Changes to a nanobody modelled against a PDZ domain-containing protein

The target is a PDZ domain-containing protein from Trichonephila inaurata madagascariensis.

Target sequence: MAFQRPFLISLKRSDSSNRWGFGINGGKDYGEPIRVQSVIDDSLAEKSGLREGDEIIQVGRVNVQDLNLGQVHELLARCGNKIEMFIVR

Starting nanobody, numbered sequentially rather than by an antibody scheme: QVQLQESGGGLVQAGGSLRLSCAASAAISENYFMGWYRQAPGKERAAAAAAYGTSITWAADSVKGRFTISRDNAKNTVYLQMNSLKPEDTAVYYCAAWLGPSPEDDYWGQGTQVTVSS

Co-folded model of the target and the binder:
Amino acid sequence: MAFQRPFLISLKRSDSSNRWGFGINGGKDYGEPIRVQSVIDDSLAEKSGLREGDEIIQVGRVNVQDLNLGQVHELLARCGNKIEMFIVR
Amino acid sequence: QVQLQESGGGLVQAGGSLRLSCAASAAISENYFMGWYRQAPGKERAAAAAAYGTSITWAADSVKGRFTISRDNAKNTVYLQMNSLKPEDTAVYYCAAWLGPSPEDDYWGQGTQVTVSS
């Protein structure tokens, strides 16, 4: 892709019971990058600009390129009500 | 309107090094990524390296470990240290600043030629 480049996606919610509305797949244990597998229509994730196919390279201060999928799930769970992700599209 | 100006390009032998600089005419918000695209002959322009703030950096796989980006916000300047240069690194290198994936708010430099001879 001619404009594949990193940028920041920030997700914020007022209550931890509100779902973000995206799923991920991949990980080091599958030999693939962590990617956004799905984004639910009208979700916080969609409204924040996240899209299916986005590669996640970092969450907060943690590079995820060497992590397996479960580790990234744990990392996302620890972010609470604000997630800052660096992605490549 | 902010303008970006590259310097430091030129001719270098394979295995050599160059340092590119990009000065912005005014302060650019820390919310912008600043970085370098390159366009080799017959290829599409592609991002090579980027910095967010002073500590967060990214490099494309093709240059990872060889190119190091740094950013000095006090001088409104970003640098690209290019080591272990290869002929395939030959390209026009463009400084750019951007917020998101859309090019609407991008700032671009004029480009500087880097030629790596075998």

All structures and binding outcomes here are computed predictions, and none has been measured experimentally.

1. Phe33Met, in the binder's CDR1, scores about level with the starting design, which remains the current lead. The phenylalanine lies against the target's Pro6, Phe7, Leu8 and Phe86, a hydrophobic patch on its strands. Methionine reaches only Phe86, so a flexible nonpolar chain seems adequate in this pose despite covering less.

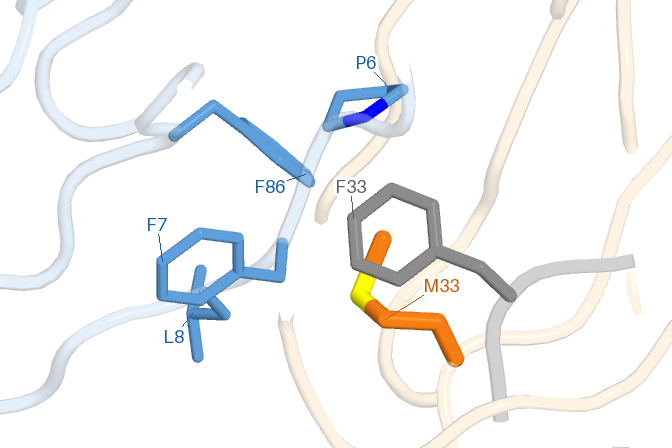
Phe33Met beside target Pro6, Phe7, Leu8 and Phe86, with the old side chain gray, the new one orange and target residues blue. In every panel, a dashed line is a polar contact in that particular model; the description keeps to bonds found in a majority of the models.

2. Asp106Asn, in CDR3, is predicted to bind more weakly and is dropped. The aspartate forms a salt bridge with the target's Arg5, whereas the variant cannot be placed reliably. Asparagine has nearly the same shape but no charge, suggesting that the starting pose relies on this pairing.

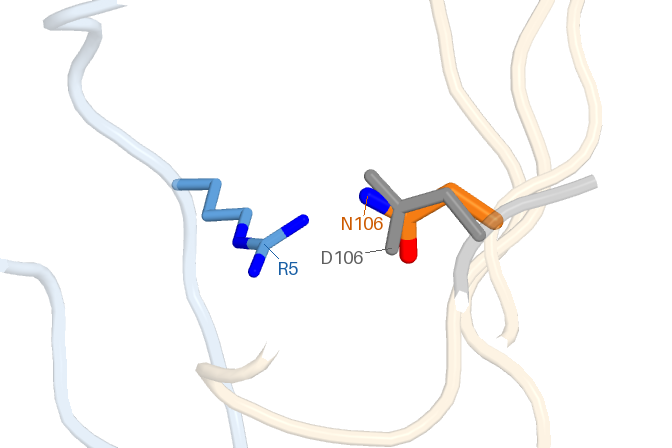
Asp106Asn with target Arg5.

3. Leu99Asp, also in CDR3, leaves predicted binding essentially unchanged, and the current lead stands. Leucine only grazes the target's Phe7, and aspartate makes no lasting contact. The side chain is probably too peripheral for the added charge to matter.

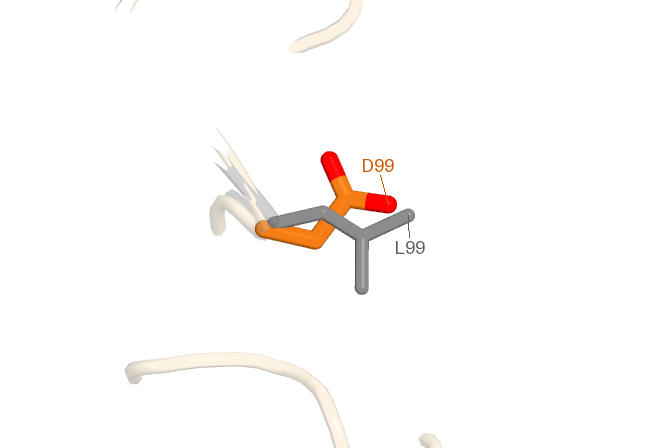
Leu99Asp, with no target residue near enough to draw.

4. Trp98Tyr, in CDR3, scores on a par with the current lead and is not kept. Tryptophan rests on the target's Arg5 and Pro6 and hydrogen-bonds to the Pro6 backbone. Tyrosine gives up the packing on Pro6 but retains the rest, while the binder's Ile56 gains contact with target Gln58. Either hydrogen-bonding aromatic appears to serve.

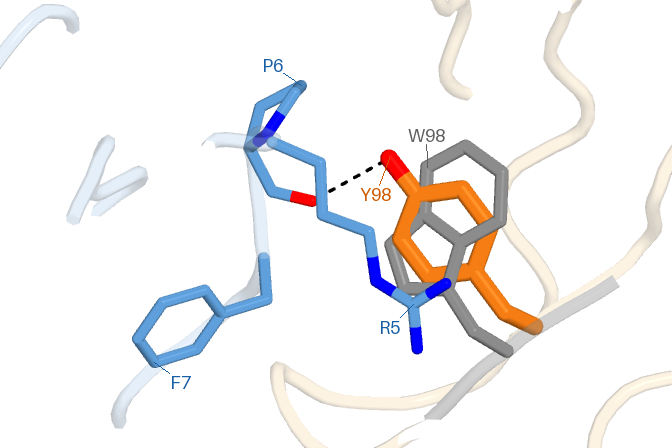
Trp98Tyr with target Arg5, Pro6 and Phe7.

5. Tyr52Leu, in CDR2, is less likely to bind, by the model, and is discarded. The tyrosine ring sits against the target's Leu8 and Phe86; with leucine, no dependable pose emerges. In the starting arrangement, a branched aliphatic chain may be a poor substitute for that flat surface.

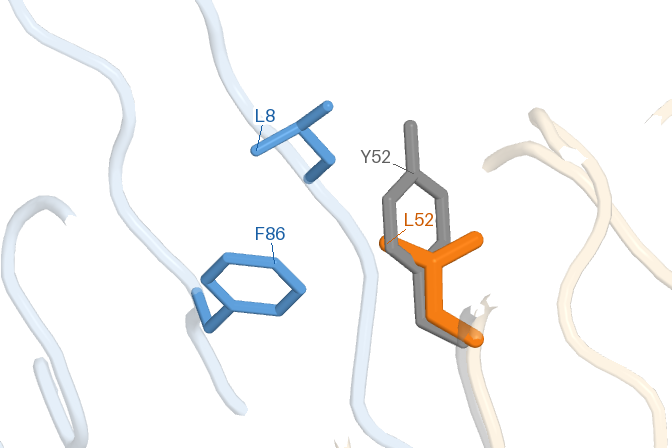
Tyr52Leu laid onto the earlier pose, with target Leu8 and Phe86.

6. Phe33Ile, Tyr52Ser, Ile56Val and Asp106Leu, spanning all three CDRs, together are predicted to bind far more tightly, and this variant becomes the current lead. The nanobody shifts on the target. Ile33 keeps target Phe7, Leu8 and Phe86 but leaves Pro6. Ser52 gives up Leu8, stays against Phe86 and hydrogen-bonds to Gln58, while Val56 moves from Phe86 to Gln58 and Asn63. Leu106 forfeits the salt bridge and finds no stable partner, and the binder's Tyr37, Trp98 and Gly100 also lose contacts with target Arg5. In exchange, binder Thr54 hydrogen-bonds to Gln58, the backbone of binder Thr57 bonds to Gln65, and framework Ala46 meets Phe3. Smaller side chains may let CDR2 settle into a polar network that lessens reliance on Arg5, but no single change can be credited.

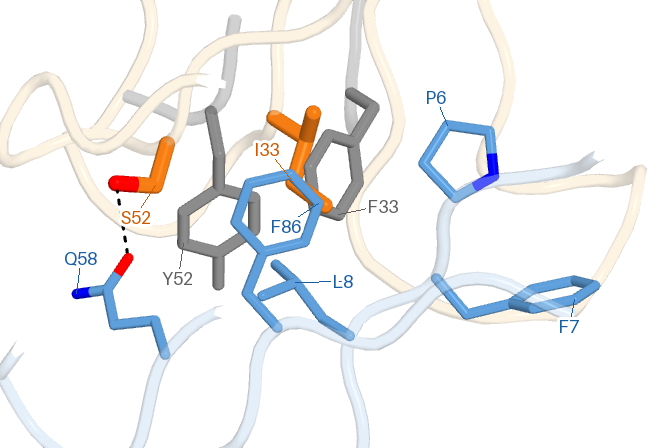
Phe33Ile and Tyr52Ser with target Pro6, Phe7, Leu8, Gln58 and Phe86.

7. Thr54Ser, in CDR2, scores far below the current lead and is set aside. Threonine hydrogen-bonds to the target's Gln58 and leans on Arg61, but the variant has no trustworthy pose. Since serine retains the hydroxyl, the missing methyl group probably matters, either for packing or for orienting the bond.

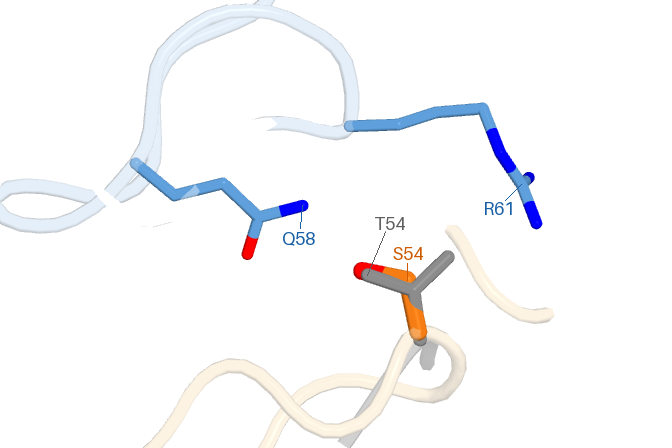
Thr54Ser laid onto the earlier pose, with target Gln58 and Arg61.

8. Ile33Phe, which restores the original CDR1 residue, is predicted to bind much more weakly, so isoleucine stays. Its contacts with the target's Phe7, Leu8 and Phe86 give way to an uncertain placement. The ring that suited the starting pose seems too bulky for the shifted one: a position's preference depends on its surroundings.

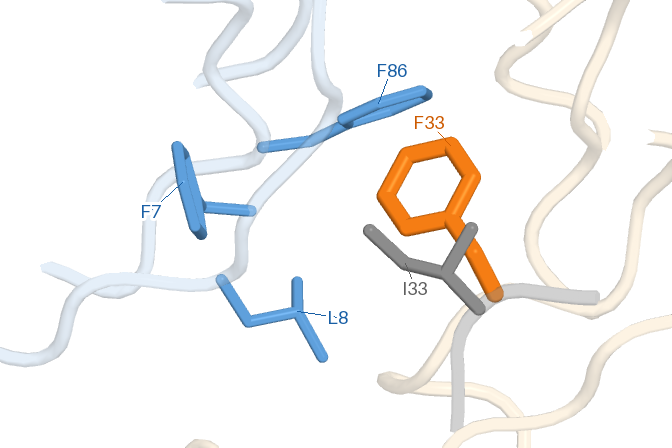
Ile33Phe laid onto the earlier pose, with target Phe7, Leu8 and Phe86.

9. Ser52Tyr and Val56Ile in CDR2, combined with Gly100Arg and Pro101Ser in CDR3, make a variant far less likely to bind, by the model, and none is kept. In the current lead, Ser52 and Val56 engage the target around Gln58, Gly100 brushes Phe7 and Leu8, and Pro101 rests on Phe7. The variant finds no reliable pose. Renewed bulk in CDR2 or a reshaped CDR3 could each be responsible.

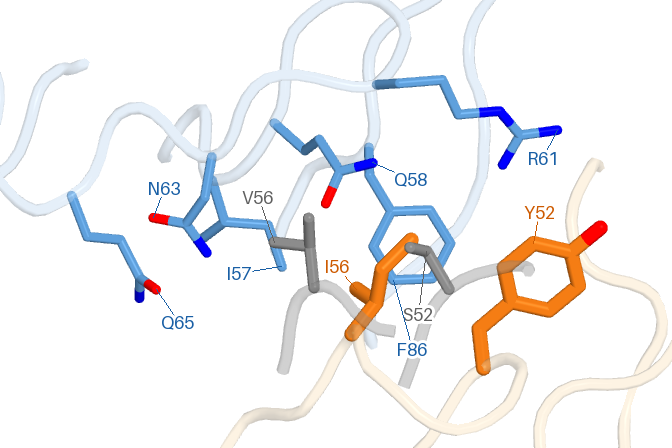
Val56Ile and Ser52Tyr with target Ile57, Gln58, Arg61, Asn63, Gln65 and Phe86.

10. Asn31Arg, in CDR1, is predicted to bind more tightly and becomes the current lead. Both residues only skim the target's Leu8, but the neighbouring binder residue Glu30 gains a salt bridge with target Arg61. The benefit may be indirect, through the positioning of the loop, since arginine's own contacts do not explain it.

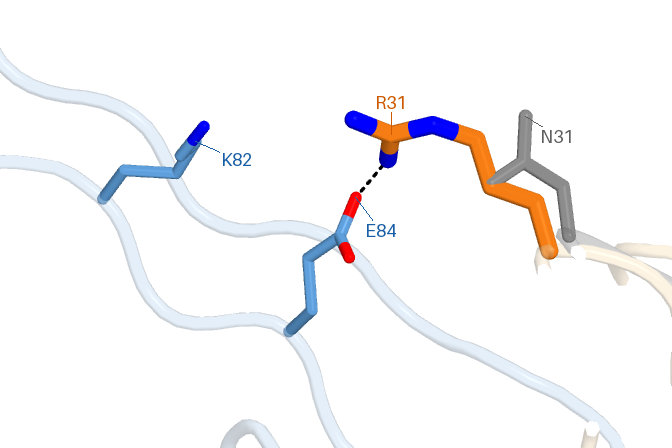
Asn31Arg with target Lys82 and Glu84.

11. Trp98Arg, in CDR3, scores far below the current lead and is not adopted. Tryptophan here covers the target's Pro6 and Phe7 and bonds to the Pro6 backbone; the arginine variant cannot be positioned with confidence. A long, positively charged chain plausibly suits neither this nonpolar surface nor the nearby target Arg5.

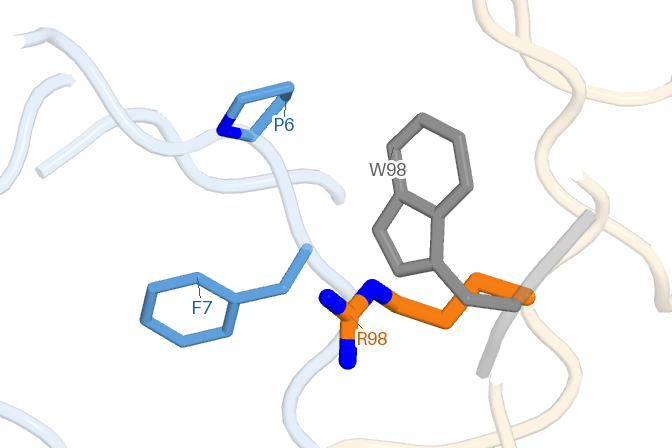
Trp98Arg laid onto the earlier pose, with target Pro6 and Phe7.

12. Arg31Leu, in CDR1, is predicted to bind more weakly, and arginine is retained. Leucine keeps the faint contact with the target's Leu8 and adds an equally faint one with Glu84. These say little about the decline, though a positive charge may suit the vicinity of that glutamate better than a nonpolar group.

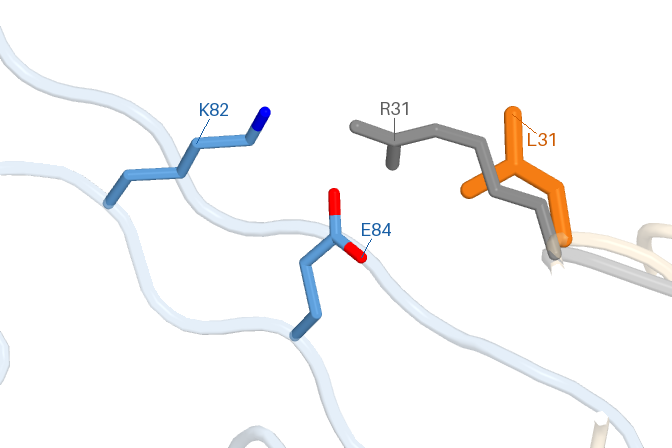
Arg31Leu with target Lys82 and Glu84.

13. Val56Leu, in CDR2, is much less likely to bind, by the model, and is dropped. Valine nestles against the target's Gln58 and Asn63, whereas leucine lies on Gly60, Glu84 and Phe86 in a displaced pose. Binder Thr54 now bonds to Glu84, the Thr57 backbone bonds to Gln58, and Trp58 meets target Ile57. However, the binder's Glu30 salt bridge is lost, as are Ile33's contact with target Phe86 and Ala46's with Phe3. The longer chain apparently cannot fit where valine does.

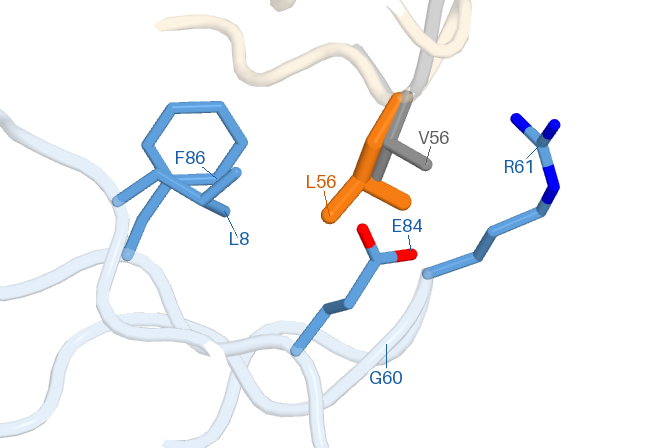
Val56Leu, with the old binder laid onto the new pose, beside target Leu8, Gly60, Arg61, Glu84 and Phe86.

14. Ala50Trp, in CDR2, is predicted to bind far more weakly and is not carried forward. Alanine sits directly against the target's Pro6, and with tryptophan the placement becomes uncertain. There is probably no room for a large ring system where the surfaces come so close.

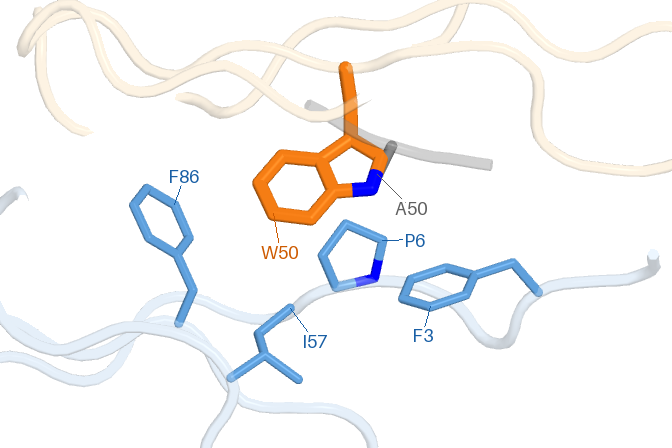
Ala50Trp with target Phe3, Pro6, Ile57 and Phe86.

15. Thr54Leu and Trp58Tyr in CDR2, with Leu99Phe and Pro101Ala in CDR3, score far below the current lead, which stands. No convincing pose remains. Previously, Thr54 bonded to the target's Gln58, Trp58 covered Gln4, Pro6 and Val88, Leu99 shared a backbone hydrogen bond with Leu8, and Pro101 lay on Phe7. Losing the threonine is a plausible cause, given variant 7, but the four effects cannot be separated.

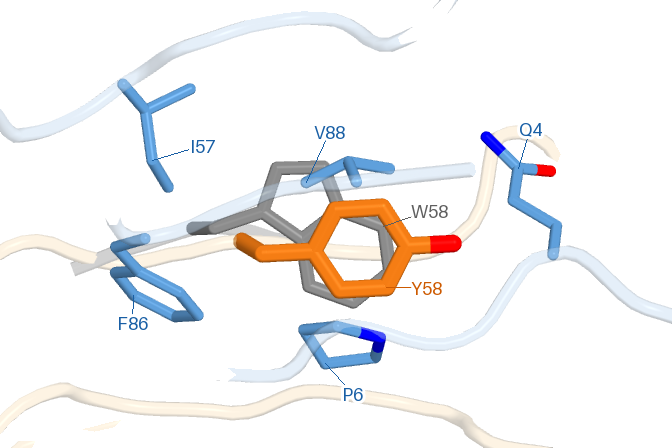
Trp58Tyr with target Gln4, Pro6, Ile57, Phe86 and Val88.

16. Arg31Phe, in CDR1, is predicted to bind much more weakly and is discarded. Phenylalanine loses even arginine's slight touch on the target's Leu8. The binder's Ala50 gains target Phe86, but Ile33 and Pro101 both leave Phe7. As with leucine, a hydrophobic group seems unhelpful at this edge, and the ring may also disturb the neighbouring packing.

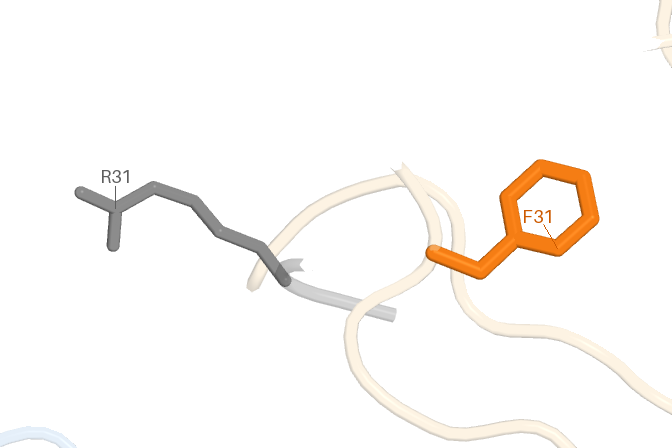
Arg31Phe, with the old binder laid onto the new pose and no target residue near enough to draw.

17. Trp98Ser, in CDR3, scores above the current lead and replaces it. Serine keeps contact with the target's Phe7 but surrenders both the packing and the hydrogen bond at Pro6. The binder's Ile33 and framework Tyr37 now meet Pro6, and framework Ala47 forms a backbone-to-backbone hydrogen bond with target Gln4. The Glu30 salt bridge disappears, along with binder Trp58's contact with Pro6 and binder Asp61's backbone bond to Gln4. Removing the bulky ring may let the target's N-terminal segment settle closer to the framework.

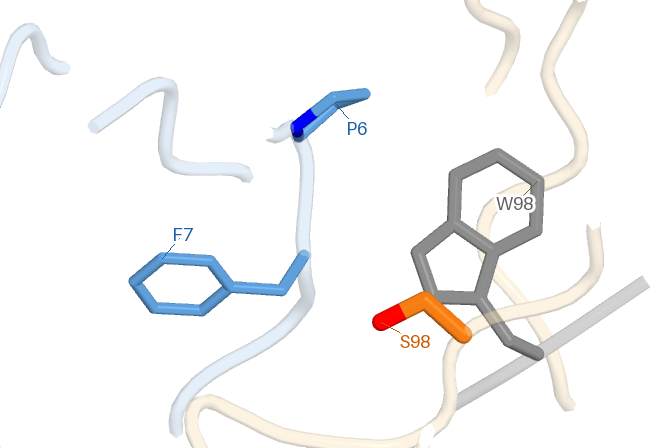
Trp98Ser with target Pro6 and Phe7.

18. Ile33Phe, Ala50Leu, Ser52Val and Leu99Ile, spread over the three CDRs, are together far less likely to bind, by the model, and are not kept. The pose moves: positions 33 and 50 both leave the target's Phe86 and lie on Arg5 and Pro6. Val52 touches Pro6 and Phe86 but cannot hydrogen-bond to Gln58, and Ile99 loses a marginal contact with Leu8. Binder Tyr37 and Ala47 come off Pro6, and Ala47 loses its bond to Gln4. New contacts from binder Tyr37, Arg45 and Val56 do not compensate. Crowding would agree with variants 8 and 14, although no change is isolated here.

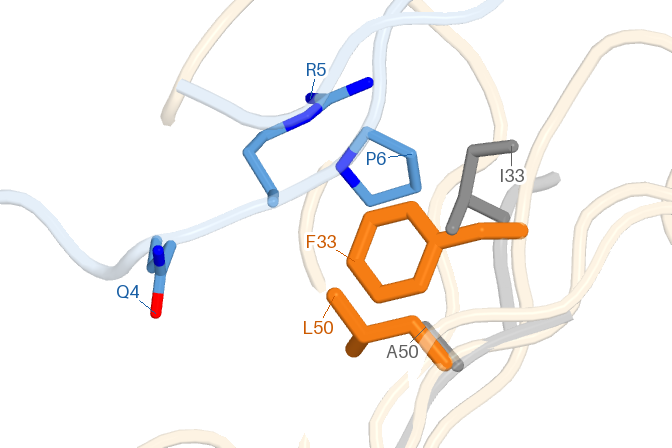
Ile33Phe and Ala50Leu, with the old binder laid onto the new pose, beside target Gln4, Arg5 and Pro6.

19. Ser98Ala, in CDR3, makes no appreciable difference to predicted binding, so serine stays. Both residues rest against the target's Phe7. The hydroxyl appears dispensable, which supports small size as the reason for the gain in variant 17.

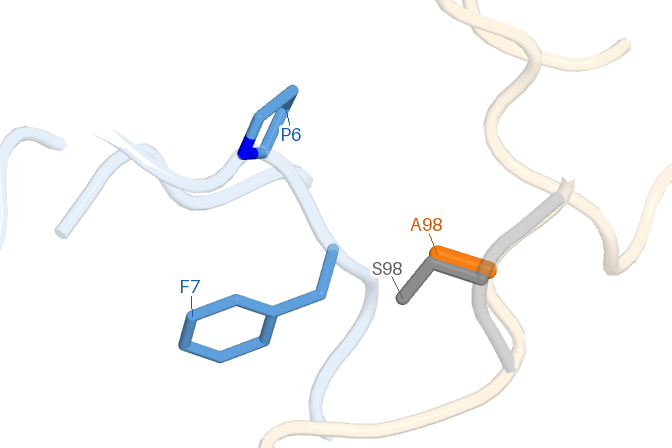
Ser98Ala with target Pro6 and Phe7.

The best design overall is variant 17, which carries Asn31Arg, Phe33Ile, Tyr52Ser, Ile56Val, Trp98Ser and Asp106Leu. It scores far above the starting nanobody, and its interface is predicted with confidence.

Final sequence: QVQLQESGGGLVQAGGSLRLSCAASAAISERYIMGWYRQAPGKERAAAAAASGTSVTWAADSVKGRFTISRDNAKNTVYLQMNSLKPEDTAVYYCAASLGPSPEDLYWGQGTQVTVSS

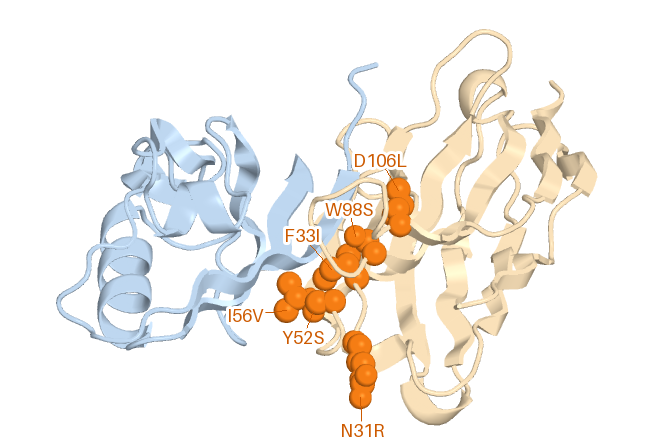
The final complex, with the target pale blue, the binder pale orange and side chains that differ from the start as orange spheres.

The predictions favor a binder that covers the target's hydrophobic Pro6, Phe7, Leu8 and Phe86 with compact side chains: isoleucine at binder position 33, alanine at 50 and serine or alanine at 98. Binder Tyr37, Ala47 and Pro101 extend this cover, and Trp58 lies on target Gln4, Ile57 and Val88, though these positions were not tested singly. Beside that patch, the models favor small hydroxyl-bearing residues, Ser52 and Thr54, bonding to target Gln58, with Val56 packed alongside. Backbone hydrogen bonds from binder Ala47, Thr57 and Pro101 to target Gln4, Gln65 and Arg5, respectively, secure the edges. Arginine is preferred at peripheral position 31. A salt bridge to target Arg5 appears important only in the starting pose, since Leu106 simply packs against it in the final one.

In the improved pose, the predictions argue against aromatic bulk at binder positions 33 and 50, serine at 54, leucine at 56, arginine at 98 and hydrophobic residues at 31. Overall, they favor a close fit over larger side chains.